The surface that this minibinder covered on NadR, a bacterial transcription repressor, ran across helices, strands and loops, with nonpolar side chains lying among polar and charged ones. All structures and changes in binding described here came from computation, not measurement.

Target sequence: MTTEERRAEVLRRLQGAVQPLTGTRLSREMGVSRQIIVGDISILRAEGQKIYATPRGYFMLQEEKHDSQQLHTLICKHTAEDMETELNAIVDNGGAVMDVIVEHPVYGPLKSDLLLTSRRDIKNFISKMKKCQATPLLVVTGGVHLHTVRVPDDEALSAIKEELRSKGILVES

Starting binder, 80 residues: ESAMERVYRFIRKILPPKIAEELVEGLRRAKTDDEEMDALRRIYEKYPEYRKKLKDIILVWFINNGLLMGNFFDFMISLQ

The two are predicted to dock like this:
């Protein structure tokens, strides 16, 4: 397998994955060192591929690949202090927080990809946000924002909505 | 209008003309995402008095490239 063929196969695996793939898993499956996989990902990113690195591994966002998963938009309102509570309510009930959508006062609507699937992802996200200090528009000022959530079924969605509603976070028209 | 032309318009709207054109020219010369990130880094380091506005510009750039909020945070931490 040539270097180009190997990189194409890494891309295909990421495109087909329903969850992040670790460098270790890719190394094992491809029969090459983890260092080679890291280099391949670097080259794919340099070529313009939108590969994301998270604590759980590498992945590409595949919105059209939802055989058993559903996407829903939730409207939320809370202060910055409630951000972790909101995010945990989603993941504890089997959901994933795909993004946040806010209205920037000069630029207009902005959609920022989050891809938070666990309490560990959320803790890491909040830790990084705090390390940035003067965090931009994602530091909630008590305004309305939207999340796209990915859920396995209607029962999970209902559980998420009920928890957010009970905490006064969910905005229902 | 392309997504990058919207970003250029935003840059011109919130930065002084000389600084805005310096950044836009750096972004236009870049051939890869990493080269665009280098252009953002150079401006951020060169003009500390505009760092608040530059954080918004960098965030908008990350969003338009489909990059995660965690990657934005990692980039901003790297500038400290």
């Amino acid at each position: 397998m040539t270097t180009e063929e190997r990189r194409a196969e890494v891309l295909r695996r990421l495109q087909g994955a329903v969850q992040p793939l670790t460098g270790t898993r890719l190394s094992r499956e491809m029969g090459v060192s983890r260092q080679i996989i890291v280099g391949d990902i670097s080259i794919l990113r340099a070529e313009g591929q939108k590969i994301y690195a998270t604590p759980r591994g590498y992945f590409m966002l595949q919105e059209e690949k939802h055989d058993s998963q559903q996407l829903h938009t939730l409207i939320c309102k809370h202060t910055a202090e409630d951000m972790e509570t909101e995010l945990n309510a989603i993941v504890d009930n089997g959901g994933a927080v795909m993004d946040v959508i806010v209205e920037h006062p000069v630029y207009g609507p902005l959609k920022s990809d989050l891809l938070l699937t666990s309490r560990r992802d959320i803790k890491n996200f909040i830790s990084k946000m705090k390390k940035c200090q003067a965090t931009p528009l994602l530091v909630v000022t008590g305004g309305v924002h939207l999340h796209t959530v990915r859920v396995p079924d209607d029962e999970a969605l209902s559980a998420i909505k009920e928890e957010l509603r009970s905490k006064g976070i969910l905005v229902e028209s | 209008e392309s997504a990058m032309e919207r970003v250029y318009r935003f840059i011109r709207k919130i930065l002084p003309p000389k600084i805005a054109e310096e950044l836009v020219e750096g972004l236009r010369r870049a051939k890869t995402d990493d080269e665009e990130m280098d252009a953002l880094r150079r401006i951020y380091e060169k003009y500390p008095e505009y760092r608040k506005k530059l954080k918004d510009i960098i965030l908008v750039w990350f969003i338009n490239n489909g990059l995660l909020m965690g990657n934005f945070f990692d980039f901003m931490i790297s500038l400290q």

The first step, V60I, was predicted to leave binding about the same. Val60, in the binder's fourth helix, lay against the target's Tyr107 and Leu110, and isoleucine did likewise. The extra methyl group seemed to fit without adding anything useful, and valine stayed.

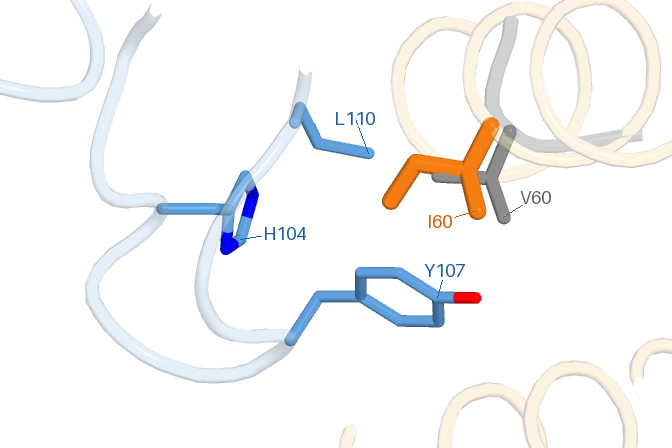
V60I near the target's His104, Tyr107 and Leu110, with the old binder laid onto the new pose, the old side chain gray, the new one orange and target residues blue. Dashes in these pictures mark polar contacts in a single prediction; the description keeps to bonds found in a majority of the models.

L67Y was predicted to boost binding greatly. Leu67, in the loop before the binder's fifth helix, had no lasting contact with NadR, whereas tyrosine rested on the target's Ala53 and Thr54. The binder's Met69 also gained the target's Leu137 as a partner, and Phe73 gained Ala134. The broad ring probably gave the loop a foothold that leucine could not. This variant became the best design so far.

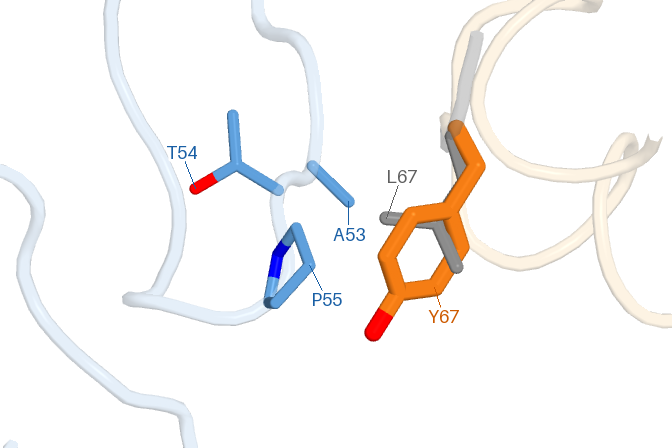
L67Y beside the target's Ala53, Thr54 and Pro55, with the old binder laid onto the new pose.

Together, V60L+M69F diminished predicted binding. At binder position 60, leucine lost valine's contact with the target's Tyr107 and only grazed Leu110. In the fifth helix, Phe69 kept methionine's backbone hydrogen bond to the target's Asp113 and its packing against Leu114, Phe125 and Leu137, while adding Val100 and Ser112. Contacts shifted elsewhere too, with the binder's Phe10 and Lys13 leaving the target's Val106. Either substitution could have been responsible, and neither was kept.

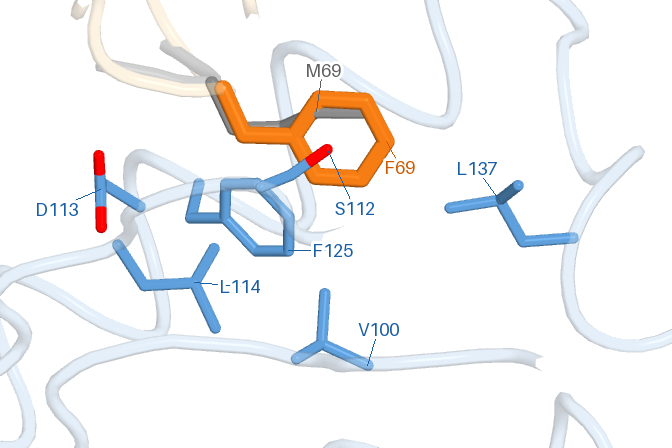
M69F among the target's Val100, Ser112, Asp113, Leu114, Phe125 and Leu137.

The next step, Y67F+M69F, was also predicted to diminish binding. The binder's Phe67 still covered the target's Ala53 and Thr54, and Phe69 again reached Val100 and Ser112, but the binder's Phe73 lost the target's Ala134. As M69F was common to both pairs, a rigid ring may have suited that site less than flexible methionine, though it was never tested alone. Both substitutions were dropped.

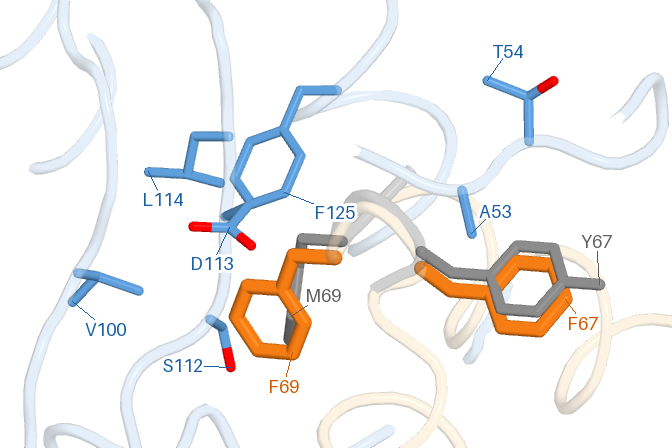
Y67F+M69F with target residues including Ala53, Thr54, Val100, Leu114 and Phe125.

With I14F, the prediction was a boost in binding. Ile14, in the binder's first helix, had only brushed the target's Val106, while phenylalanine packed against both Val106 and Tyr107. The binder's Asp56 gained packing and a hydrogen bond with that tyrosine, and its Met4 met the target's Val38, although its Phe10 and Lys13 gave up Val106. The larger side chain apparently bridged the gap to this target loop, and it was carried forward with Tyr67.

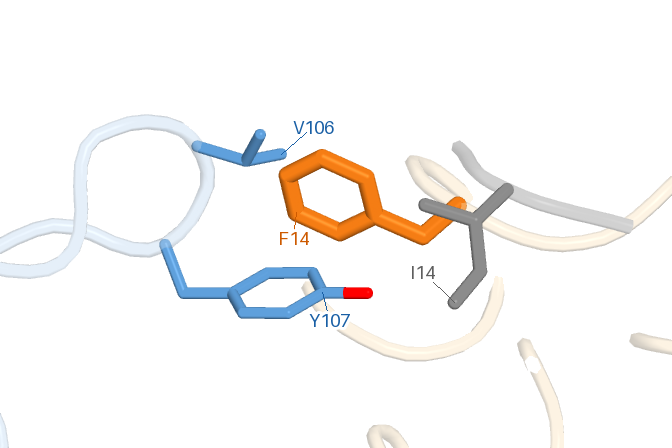
I14F next to the target's Val106 and Tyr107.

Y67H was predicted to diminish binding. Histidine still lay on the target's Ala53 and Thr54, and the binder's Asn71 even gained a hydrogen bond to the Ala53 backbone, so the contacts did not explain the loss. A smaller, more polar ring may have covered the patch less well. Tyr67 remained.

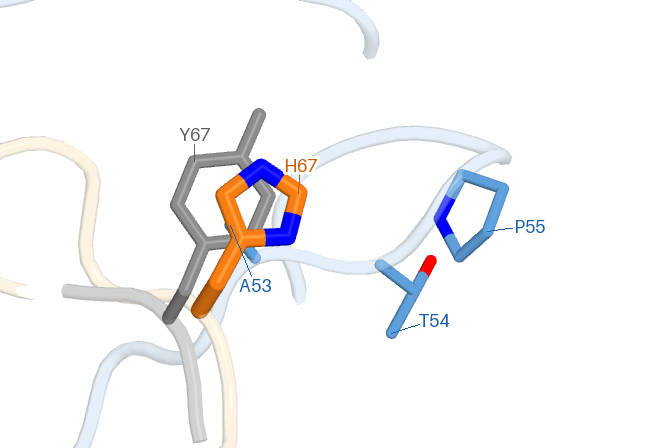
Y67H beside the target's Ala53, Thr54 and Pro55.

D74W sharply diminished predicted binding. Asp74, in the binder's fifth helix, had lain against the target's Lys128 and formed a salt bridge with it. The tryptophan variant could not be placed reliably on NadR, so its contacts were unknown. Loss of the charge pair, added bulk or both were plausible causes, and aspartate was retained.

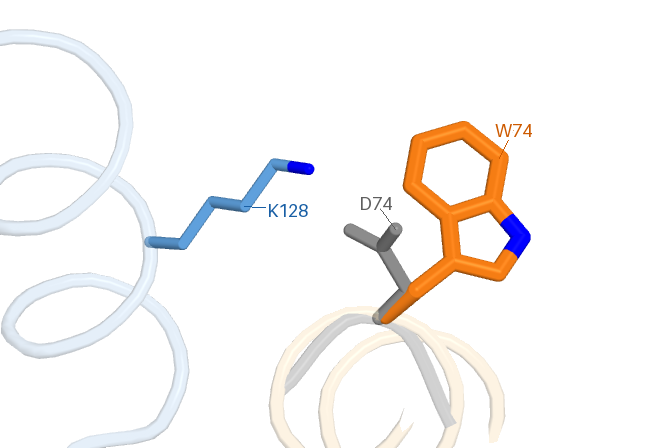
D74W near the target's Lys128, with the variant laid onto the earlier design's pose.

One helical turn further along, I77M was predicted to diminish binding greatly. Methionine touched the same target residues as isoleucine, namely Lys128, Lys131 and Cys132, but the binder's Gln80 lost its hydrogen bond to the Lys131 backbone. That seemed little to account for so large an effect. Perhaps the branched, less mobile isoleucine fitted this surface more snugly. The substitution was discarded.

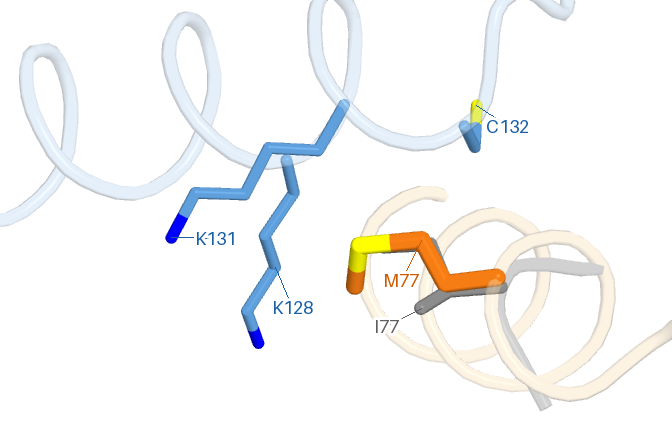
I77M against the target's Lys128, Lys131 and Cys132.

For M69R, computed binding was greatly diminished. The binder's Met69 had packed against the target's Leu114 and Phe125 while pairing its backbone with Asp113, and with arginine no dependable pose emerged. Burying a charge among those nonpolar side chains would probably have been costly, and methionine stayed.

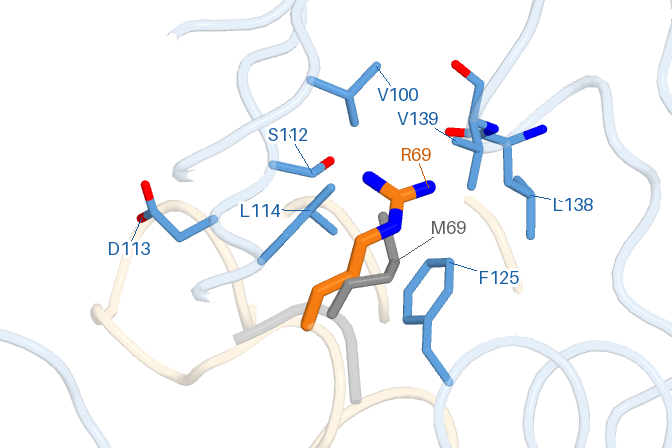
M69R near the target's Val100, Asp113, Leu114 and Phe125, with the variant laid onto the earlier design's pose.

M69N, at the same position, was likewise predicted to diminish binding greatly, and was set aside. Again the model gave no trustworthy placement. Asparagine is short and neutral, so charge or excess length could not explain both results. More likely, the site beside the target's Leu114 and Phe125 needed a nonpolar occupant.

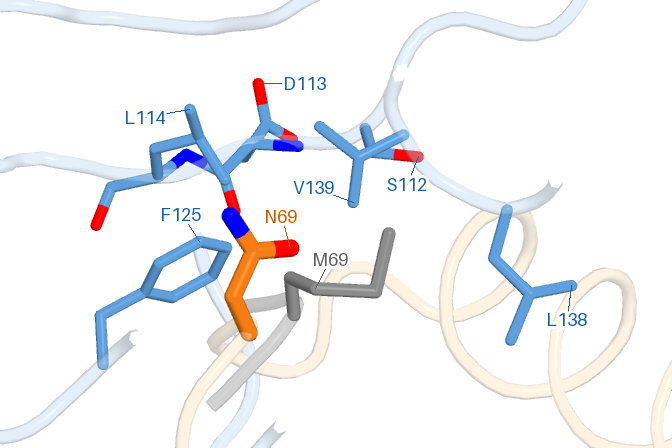
M69N near the target's Ser112, Asp113, Leu114 and Phe125, with the variant laid onto the earlier design's pose.

Two substitutions in the binder's fourth helix, K55F+N65M, were predicted to boost binding. Lys55 had skimmed the target's Cys132 and Gln133, whereas phenylalanine settled on Ala134. The binder's Asn65 had made glancing contact with the target's Val38, Arg45, Ala53 and Tyr58, whereas methionine packed against Val38. Each change replaced a loosely engaged polar side chain with a nonpolar contact, which may explain the gain, though their shares could not be separated. Both entered the best design so far.

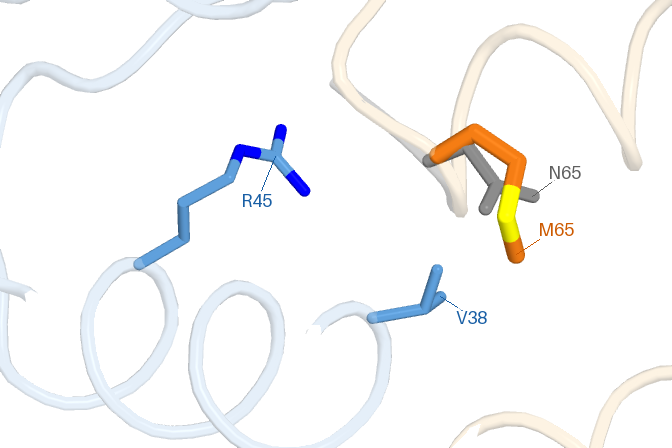
N65M beside the target's Val38 and Arg45.

F73Y made little difference to predicted binding. In the binder's fifth helix, either ring lay against the target's Phe125, Lys128, Met129, Cys132 and Ala134, so there appeared to be room for the hydroxyl. New contacts from the binder's Ile63 and Met69 to the target's Ser112 and Leu137, respectively, brought no clear benefit, and Phe73 was kept.

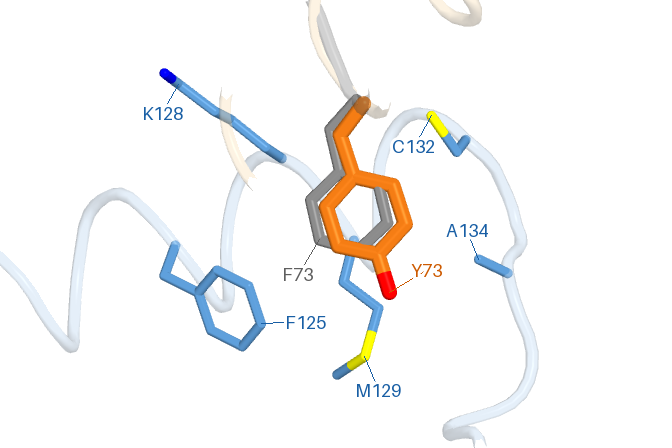
F73Y among the target's Phe125, Lys128, Met129, Cys132 and Ala134.

On its own, Y67F was predicted to leave binding essentially unchanged. Phenylalanine preserved the packing on the target's Ala53 and Thr54, suggesting that the ring mattered more than the hydroxyl. This also pointed to M69F as the liability in the earlier Y67F+M69F pair, although the binder had since changed elsewhere. Tyrosine stayed in place.

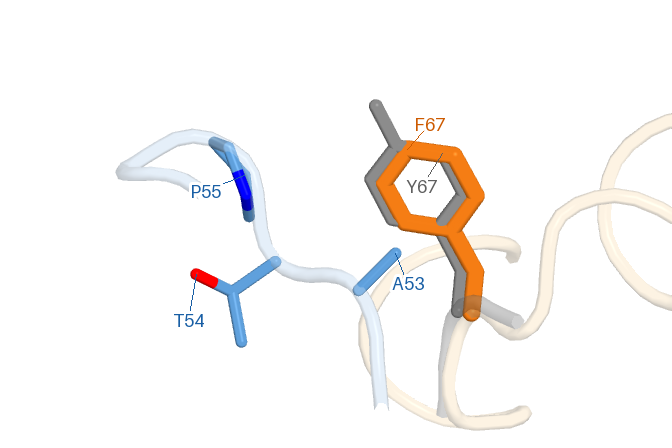
Y67F beside the target's Ala53, Thr54 and Pro55.

The combination D33Q+Y67F was predicted to diminish binding greatly. Asp33, in the binder's third helix, had formed a salt bridge with the target's Arg34, while glutamine only grazed Arg34, Thr54 and Tyr58. The binder's Phe67 held its usual contacts, but its Phe14 and Asp56 lost the target's Tyr107, even as its Phe10 and Val60 gained contacts on that loop. Since Y67F alone had been neutral in the same design, the missing negative charge was the likely cause. Neither substitution was adopted.

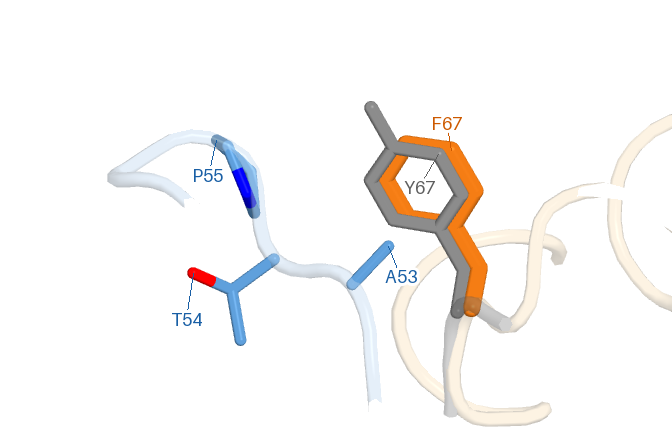
Y67F, from the D33Q+Y67F pair, with the target's Ala53, Thr54 and Pro55.

Predicted binding held about level with L27Q. Leu27, in the binder's second helix, had scarcely reached the target's Gln35. Glutamine made a hydrogen bond to it involving the backbone, and the binder's Asp33 gained hydrogen bonds with the target's Thr24. Such bonds may merely have replaced those to water, and leucine was retained.

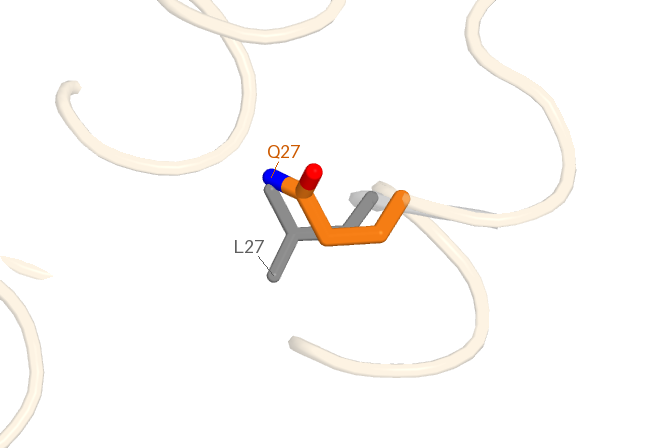
L27Q on the binder, with no target residue close enough to be drawn.

R28S+Q80M was predicted to have no appreciable effect on binding. In the binder's second helix, Ser28 made a backbone hydrogen bond with the target's Gln35, which arginine had only brushed, and the binder's Asp33 bonded to the target's Thr24 backbone. At the binder's C terminus, Met80 packed against the target's Lys131 in place of glutamine's hydrogen bond. The effects may have been small or may have cancelled, and the pair was not kept.

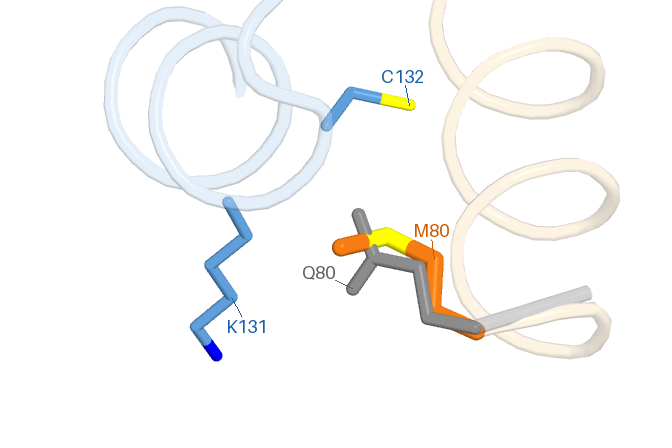
Q80M next to the target's Lys131 and Cys132.

The best design overall carried I14F+K55F+N65M+L67Y and was predicted to bind far better than the start, with a confidently modelled interface.

Final sequence: ESAMERVYRFIRKFLPPKIAEELVEGLRRAKTDDEEMDALRRIYEKYPEYRKKLFDIILVWFINMGYLMGNFFDFMISLQ

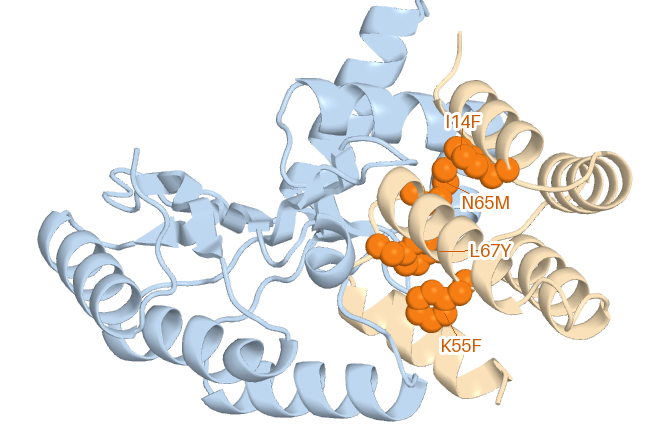
The whole final complex, with NadR pale blue, the binder pale orange and the side chains that differ from the start as orange spheres.

Overall, the predictions favored broad nonpolar packing on NadR, supported by charge pairs. In the binder's fifth helix, that meant methionine at 69 against the target's Leu114 and Phe125, phenylalanine or tyrosine at 73, and isoleucine at 77 against the target helix bearing Lys128 and Cys132. Elsewhere they favored tyrosine or phenylalanine at binder position 67 over the target's Ala53 and Thr54, phenylalanine at 14 against Val106 and Tyr107, and, as a pair, the binder's Phe55 and Met65. Aspartates at binder positions 33 and 74 were preferred opposite the target's Arg34 and Lys128, while extra hydrogen bonds near its Gln35 and Thr24 brought no clear gain. The changes to avoid were replacing either aspartate, methionine at 77, leucine or histidine at 67, and a polar, charged or probably aromatic side chain at 69.